# Swapping residues in a nanobody against KaiA

The target is the C-terminal domain of the circadian clock protein KaiA from Synechocystis sp.

Target sequence: KPSHFYRNFSPQEKQEYLEDLSSQYREIILSYFSDEGTVNDLLDQFVNQAFFADLAISQILEIHMELMDEFSQHLKLEGRSEEVLLDYRLVLIDILAHLGEMYRRSIPR

Starting nanobody, numbered sequentially rather than by an antibody scheme: QLQLVESGGGLVQAGGSMRLSCAASRNKVIGPAGWHRQAPGKQRELVAKIVLSRTDYADSVKGRFTISRDNTKNTVYLQMNSLKVEDTAVYYCAALFSGSSELYWGQGTQVTVSS

Here is the predicted structure of the unmutated complex.
């Protein structure tokens, strides 16, 4: 089995990989609706890393849901509306669409 | 029924320091927590918050105030240094208890900074 696949990582390697991806996902969320042109590069980096490691889609959903729970806590402590969390689902959809296209293109023809 | 209790407030000279504490009164585990303050004639404002290991501060207190927690004592602290007269306010602890999505508030503690 390829050593670069996430499922073949040691427990410590898995932890470090997920921490790095979670940090990248956070940065994508925070910059997604800005006018800055950097989010596409962040999306590409995230998607390429997940695809290269054959990361389970369910793991990406877990990263998203854990971050939304954290942001919900921040918003509650700030006294702010949580409606923005619904908008962050668009980021998840965008990532899954990019990954889906990569998998589609990888099918032998 | 009061579930969060602040302590440590009082009178302090400008330039001085003070530490506020916030503890649960019912043996509930404090999760995410924050400190708000309300000065006379002003709206209540968030001063600091801690979620997991991440801390955030209002611009007016950055570098002077530090929020921290001691999980063994189930207590959240606000260390206030280099206090200014404009820091005078009632300070309120707010927190989410483990397993709950409901925000709870303490009764407030008065901090008065004299010139």

Every structure and every effect on binding here is a computer prediction, not a measurement.

## R54G

Q: R54, in the nanobody's CDR2 loop, forms a salt bridge with KaiA's E70 but also leans against its positively charged R26. What happens with glycine here?

A: Predicted binding is about the same, so the starting sequence remains the parent, the best design so far. The model cannot place the variant reliably. Losing an attraction and a repulsion together may roughly cancel out.

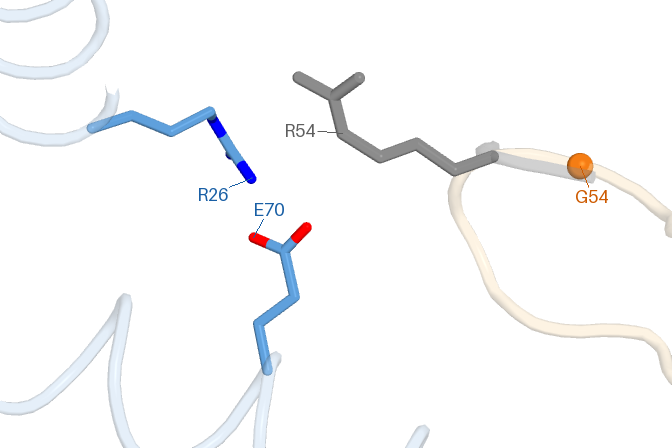
R54G, with the old side chain in gray, the new residue in orange, and KaiA's R26 and E70 in blue. Throughout, dashed lines are the polar contacts of just the one model drawn; only those that persist from model to model count as bonds in the text.

## G34M

Q: G34 in CDR1 only grazes KaiA's L77. How does a long, hydrophobic methionine fare?

A: It makes a poorer predicted binder and is dropped. Its binding position is uncertain, but there may be little room for a side chain here.

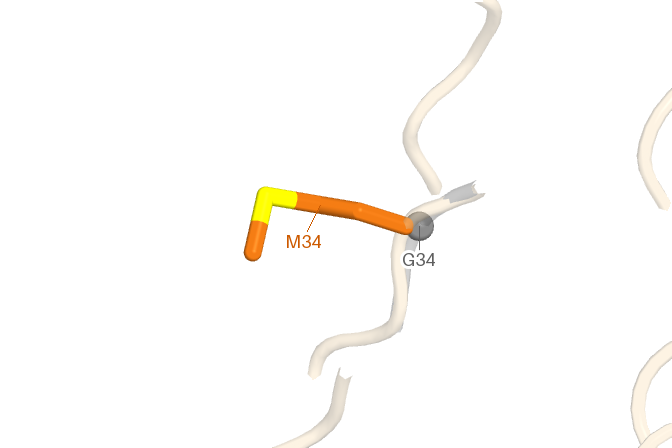
G34M, with the parent overlaid on the new pose and no KaiA residue close enough to draw.

## K49Q, D56L, L96Y and L103Y

Q: In CDR2, K49 hydrogen-bonds to KaiA's H74, touches L77 and pairs with E78, while D56 brushes H74. In CDR3, L96 rests against KaiA's Q73 and K76, and L103 skims K76 and L77. What if all four change?

A: The set is a predicted loss, and the parent stays. No dependable pose emerges. Neutral glutamine cannot keep the E78 salt bridge, though any of the swaps could be responsible.

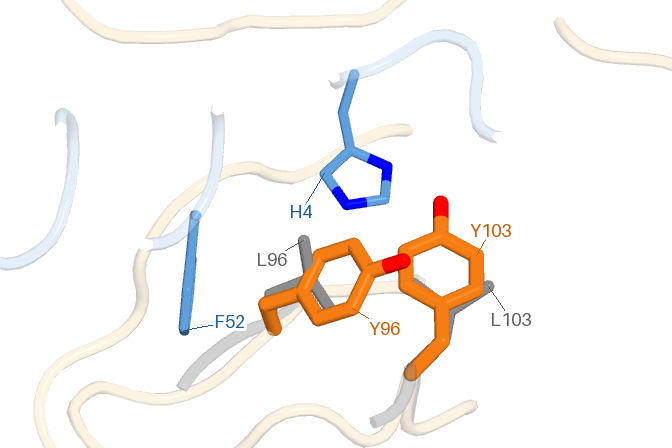
L96Y and L103Y near KaiA's H4 and F52, with the parent overlaid on the new pose.

## P32T, G34I and L96N

Q: The nanobody's P32, in CDR1, lies against KaiA's Q73, G34 grazes L77, and L96 meets Q73 and K76. What do threonine, isoleucine and asparagine do in their places?

A: They are predicted to weaken binding and are discarded. The new contacts are unclear; crowding at 34 and lost hydrophobic surface at 96 are both plausible causes.

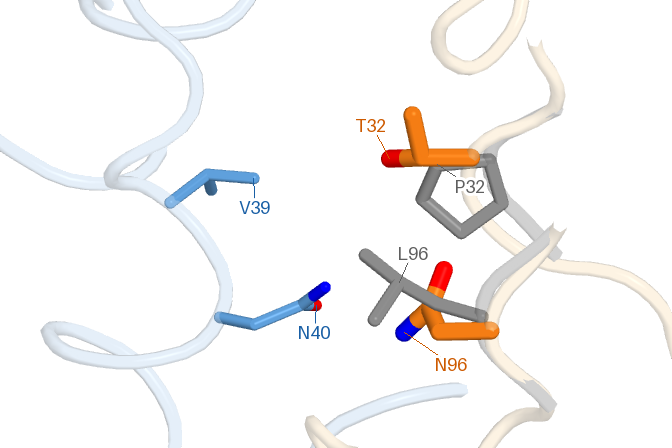
L96N and P32T near KaiA's V39 and N40, with the parent superimposed.

## E102D

Q: E102 in CDR3 has no lasting contact with KaiA. Does shortening it while keeping its charge matter?

A: It gives a slight predicted gain, and E102D joins the parent. D102 makes no stable contact either, so the contacts do not explain the change.

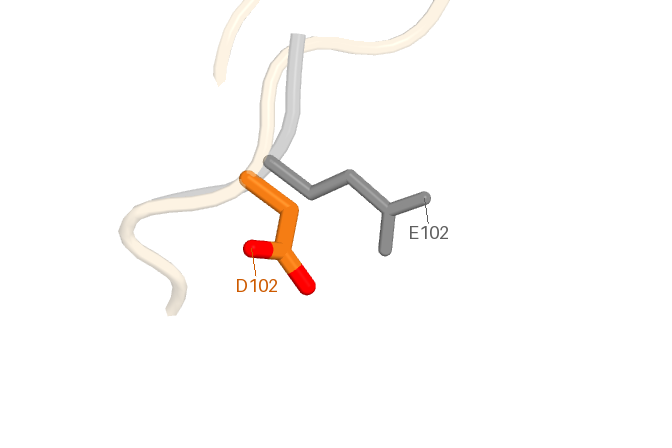
E102D, with no KaiA residue close enough to draw.

## A33F, K49N and S101Y

Q: The nanobody's A33 brushes KaiA's L77, K49 bonds with H74 and E78, and S101 makes a backbone hydrogen bond to K76. What comes of two aromatic rings and an asparagine?

A: This design is a far poorer predicted binder and is set aside. Its placement is unreliable. Removing K49's charge is again a suspect, but so is the added bulk.

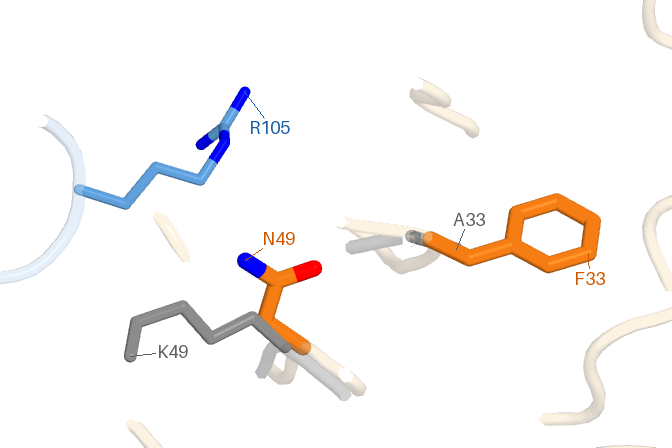
K49N and A33F near KaiA's R105, with the parent superimposed.

## K28S, P32G, V51I and L96F

Q: On the nanobody, K28 has no regular partner, while P32, V51 and L96 sit against KaiA's Q73, H74 and L77, respectively, in this parent. How do these four swaps fare?

A: They are predicted to strengthen binding, and all enter the parent. I51 spans KaiA's Q73, H74 and L77, and F96 covers Q73, K76 and L77. G32 touches only lightly and S28 stays free, while the nanobody's H36 and L103 settle against L77. Larger hydrophobic side chains probably fit this helical surface more fully, though no single swap can take the credit.

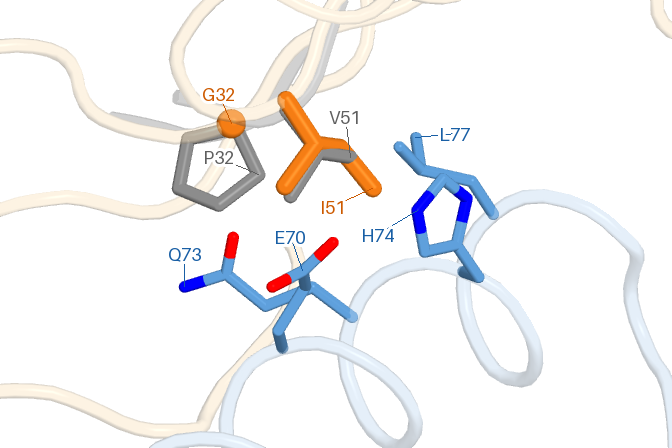
V51I and P32G with KaiA's E70, Q73, H74 and L77.

## L103I

Q: L103 in CDR3 now rests on KaiA's L77. What does its isomer, isoleucine, do there?

A: The result is a large predicted loss, so the parent keeps leucine. Branching nearer the backbone may disturb the fit in this parent, but the pose is too uncertain to tell.

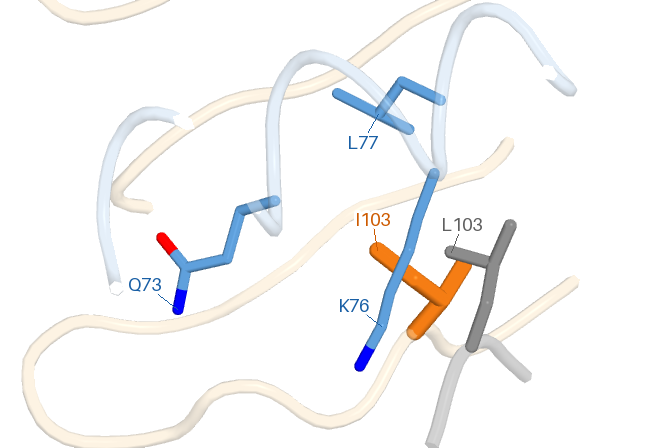
L103I with KaiA's Q73, K76 and L77.

## K49V

Q: The nanobody's K49 offers a hydrogen bond to KaiA's H74 and a salt bridge to E78. What if it alone becomes valine?

A: Predicted binding weakens sharply, and K49 stays. The model finds no convincing arrangement. Valine can make neither bond, which suggests that lysine's reach and charge matter, in line with the designs containing K49Q and K49N.

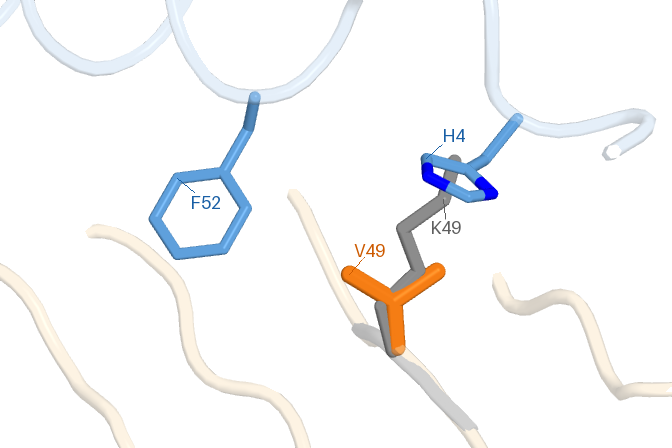
K49V near KaiA's H4 and F52, with the parent superimposed.

## G31K, R54A and L103I

Q: G31 in CDR1 has no consistent contact, R54 pairs with KaiA's E70 near R26, and L103 lies on KaiA's L77. What happens when they change together?

A: The combination is a much poorer predicted binder and is not kept. Its contacts cannot be read with confidence. L103I could account for the loss, and alanine also gives up the bridge to E70.

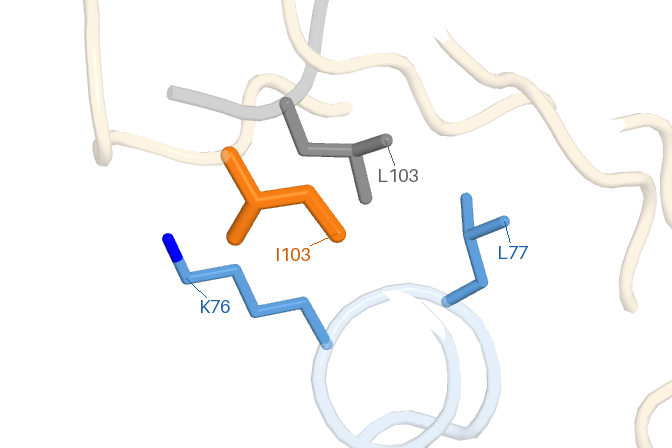
L103I with KaiA's K76 and L77.

## I51Y

Q: I51 in CDR2 lies across KaiA's Q73, H74 and L77. How does tyrosine compare?

A: It is a predicted loss, and isoleucine remains. Y51 contacts KaiA's E70 and Q73, and the nanobody's G32 gains a backbone hydrogen bond to Q73. That apparently does not repay the packing lost at H74 and L77.

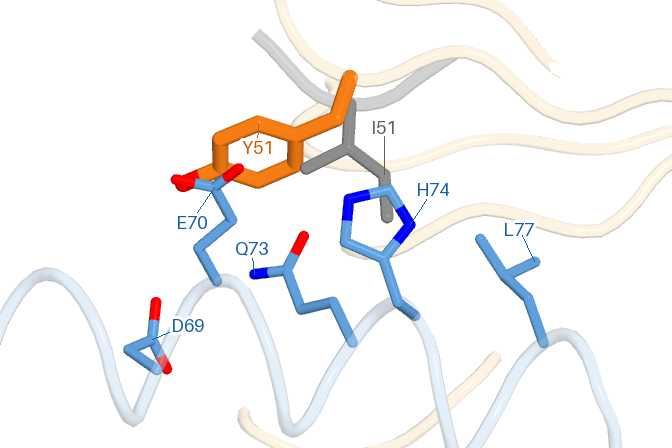
I51Y with KaiA's D69, E70, Q73, H74 and L77.

## F96Y

Q: F96 in CDR3 covers KaiA's Q73, K76 and L77. What does adding a hydroxyl to its ring do?

A: It is predicted to weaken binding greatly, leaving the parent unchanged. There is no trustworthy pose, but the hydroxyl may crowd the site or be buried without a hydrogen-bond partner.

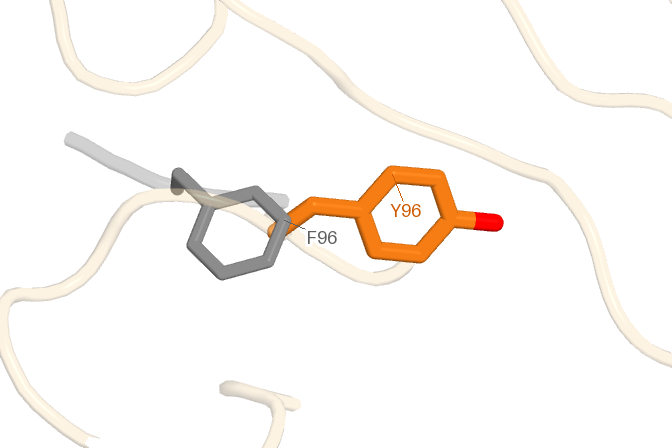
F96Y, with the parent superimposed and no KaiA residue close enough to draw.

## F96S

Q: What if the same ring, lying against KaiA's Q73, K76 and L77, gives way to a small serine?

A: A large predicted loss follows, and F96 is retained. The new contacts are unresolved. Taken with F96Y, this suggests that the position prefers a sizeable, wholly nonpolar side chain.

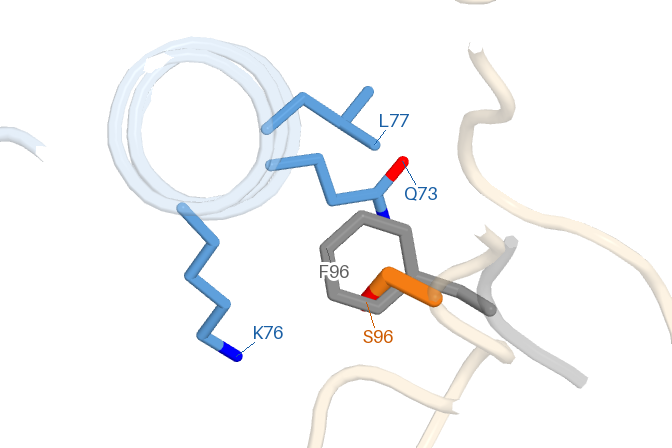
F96S with KaiA's Q73, K76 and L77.

## G32Q, A33V, I51S and A94M

Q: The nanobody's G32, A33 and A94 all skim KaiA's L77, with G32 also near Q73, while I51 spans Q73, H74 and L77. What if the small residues grow and I51 shrinks?

A: The design is a far poorer predicted binder and is dropped. Its position on KaiA is doubtful. Serine may sacrifice packing while the others crowd L77, but these effects cannot be separated.

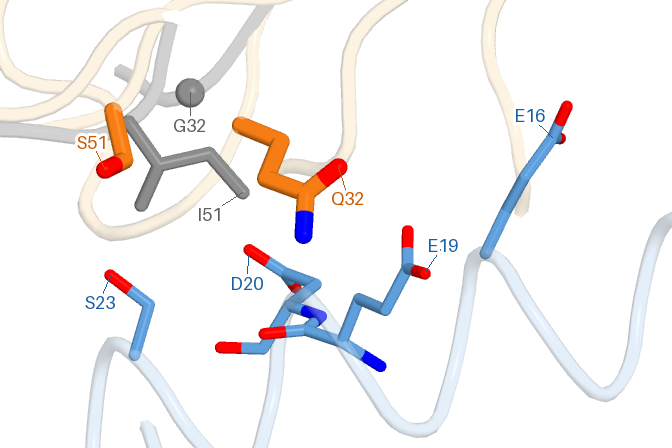
G32Q and I51S near KaiA's E16, E19, D20 and S23, with the parent superimposed.

## I51K, A94Y and S101T

Q: On the nanobody, I51 meets KaiA's Q73, H74 and L77, A94 grazes L77, and S101 has a backbone hydrogen bond to K76. How do lysine, tyrosine and threonine fare?

A: They bring a steep predicted loss, and none is kept. The model does not settle on a pose. A charge at 51 may suit the L77 patch badly, although the other swaps could contribute.

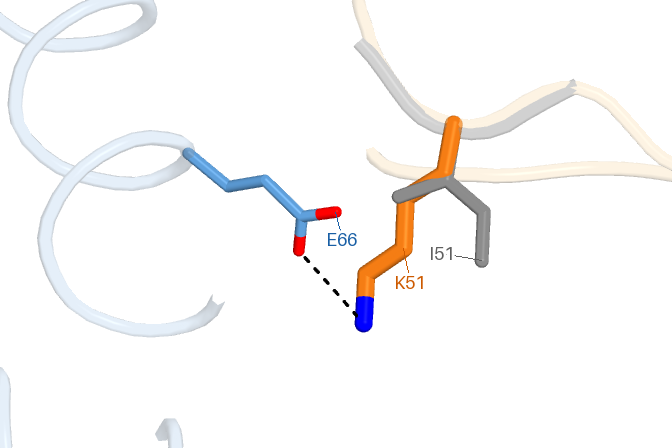
I51K near KaiA's E66, with the parent superimposed.

## G31K, L52R and L103I

Q: The nanobody's G31 has no lasting partner, L52 in CDR2 leans on KaiA's E70, and L103 contacts L77. What do two positive charges and an isoleucine do?

A: They make a better predicted binder, which becomes the parent. K31 forms a salt bridge with KaiA's D69 and lies along Q73, while R52 bridges to E70. I103 only brushes K76 and L77, and the nanobody's framework residue L46 gains contact with L77.

Matching KaiA's acidic pair probably helps. Context matters too: on the same parent, L103I is a large predicted loss both alone and with G31K and R54A. That points to arginine at 52, perhaps together with the retained R54, without isolating it.

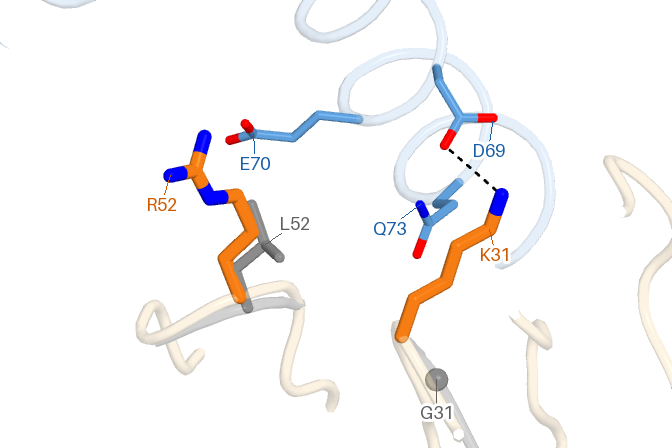
L52R and G31K with KaiA's D69, E70 and Q73.

## R54S

Q: The nanobody's R54 still pairs with KaiA's E70 while pressing against the like-charged R26. What does serine do here?

A: It is predicted to strengthen binding slightly and is carried forward. S54 has no persistent contact. With R52 now serving E70, removing a charge near R26 may be a small net benefit, whereas the earlier R54G has no such backup.

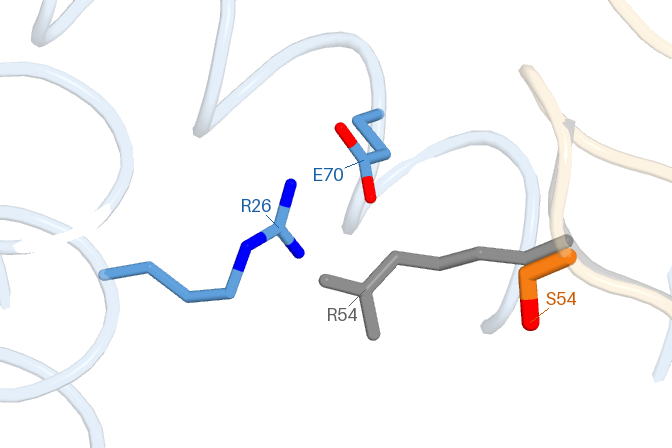
R54S with KaiA's R26 and E70.

## D102W

Q: D102 in CDR3 now lightly touches KaiA's K76. How does tryptophan fare in its place?

A: The predicted loss is large, so aspartate stays. No reliable contacts are available to explain it. The ring may disturb the loop, or a negative charge near K76 may be useful.

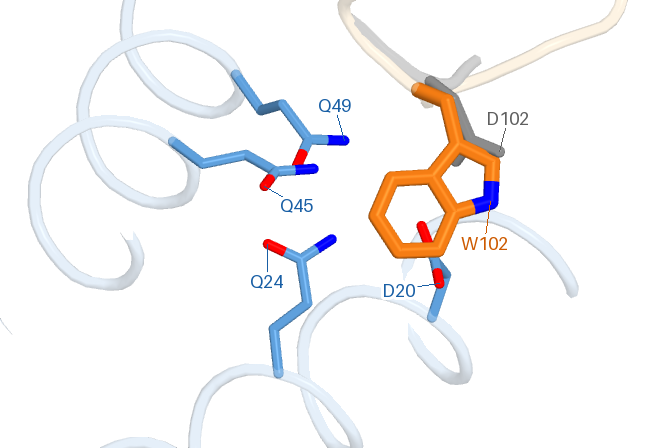
D102W near KaiA's D20, Q24, Q45 and Q49, with the parent superimposed.

## I51L, R52G and S100D

Q: The nanobody's I51 covers KaiA's Q73, H74 and L77, R52 bridges to E70 near R26, and S100 in CDR3 has no regular contact. What follows from changing all three?

A: The set is predicted to weaken binding greatly and is discarded. L51 keeps H74 and L77 but loses Q73, and neither G52 nor D100 holds a contact. Elsewhere on the nanobody, K31 lets go of D69 and Q73, and L46 loses L77, although H36 and K49 gain packing against E78, and I103 against K76. Losing the bridges to KaiA's acidic pair is a likely cause, but the blame cannot be assigned to one swap.

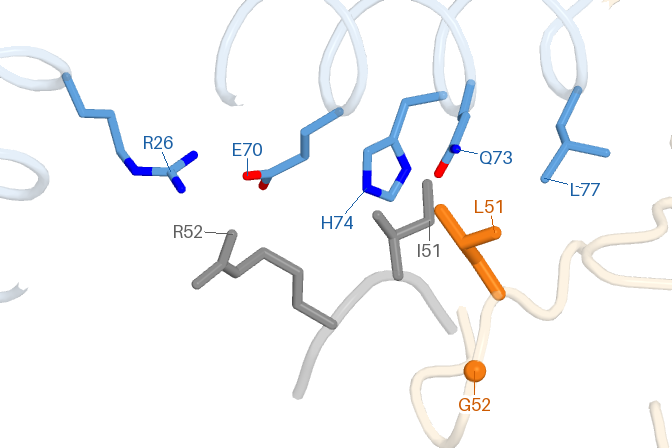
I51L and R52G with KaiA's R26, E70, Q73, H74 and L77.

## The final design

The best design overall carries K28S, G31K, P32G, V51I, L52R, R54S, L96F, E102D and L103I. It is a far better predicted binder than the starting nanobody, and its interface is modelled with moderate confidence.

Final sequence: QLQLVESGGGLVQAGGSMRLSCAASRNSVIKGAGWHRQAPGKQRELVAKIIRSSTDYADSVKGRFTISRDNTKNTVYLQMNSLKVEDTAVYYCAAFFSGSSDIYWGQGTQVTVSS

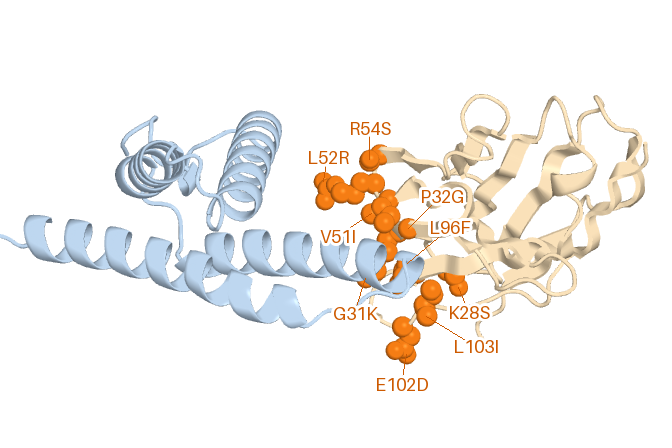
The final complex, with KaiA in pale blue, the nanobody in pale orange, and side chains that differ from the start as orange spheres.

## What KaiA wants from a binder

The predictions favor hydrophobic cover for KaiA's helical patch of Q73, H74, K76 and L77, supplied by isoleucine at nanobody position 51 and phenylalanine at 96. The framework's H36 and L46 add packing around L77. H36 also hydrogen-bonds to that residue's backbone, and S101 makes a backbone hydrogen bond to KaiA's K76.

Around this patch, they favor long, positive side chains facing acidic ones: the nanobody's K49 for KaiA's E78, with a hydrogen bond to H74, K31 for D69, and R52 for E70. Once R52 is present, a small neutral serine is slightly preferred to arginine at 54, near KaiA's R26.

The predictions argue against replacing K49, putting tyrosine at 51, putting tyrosine or serine at 96, and adding bulk at 34 or 102. Position 103 calls for care, since isoleucine is a large predicted loss on its own and appears in a predicted gain only alongside both K31 and R52.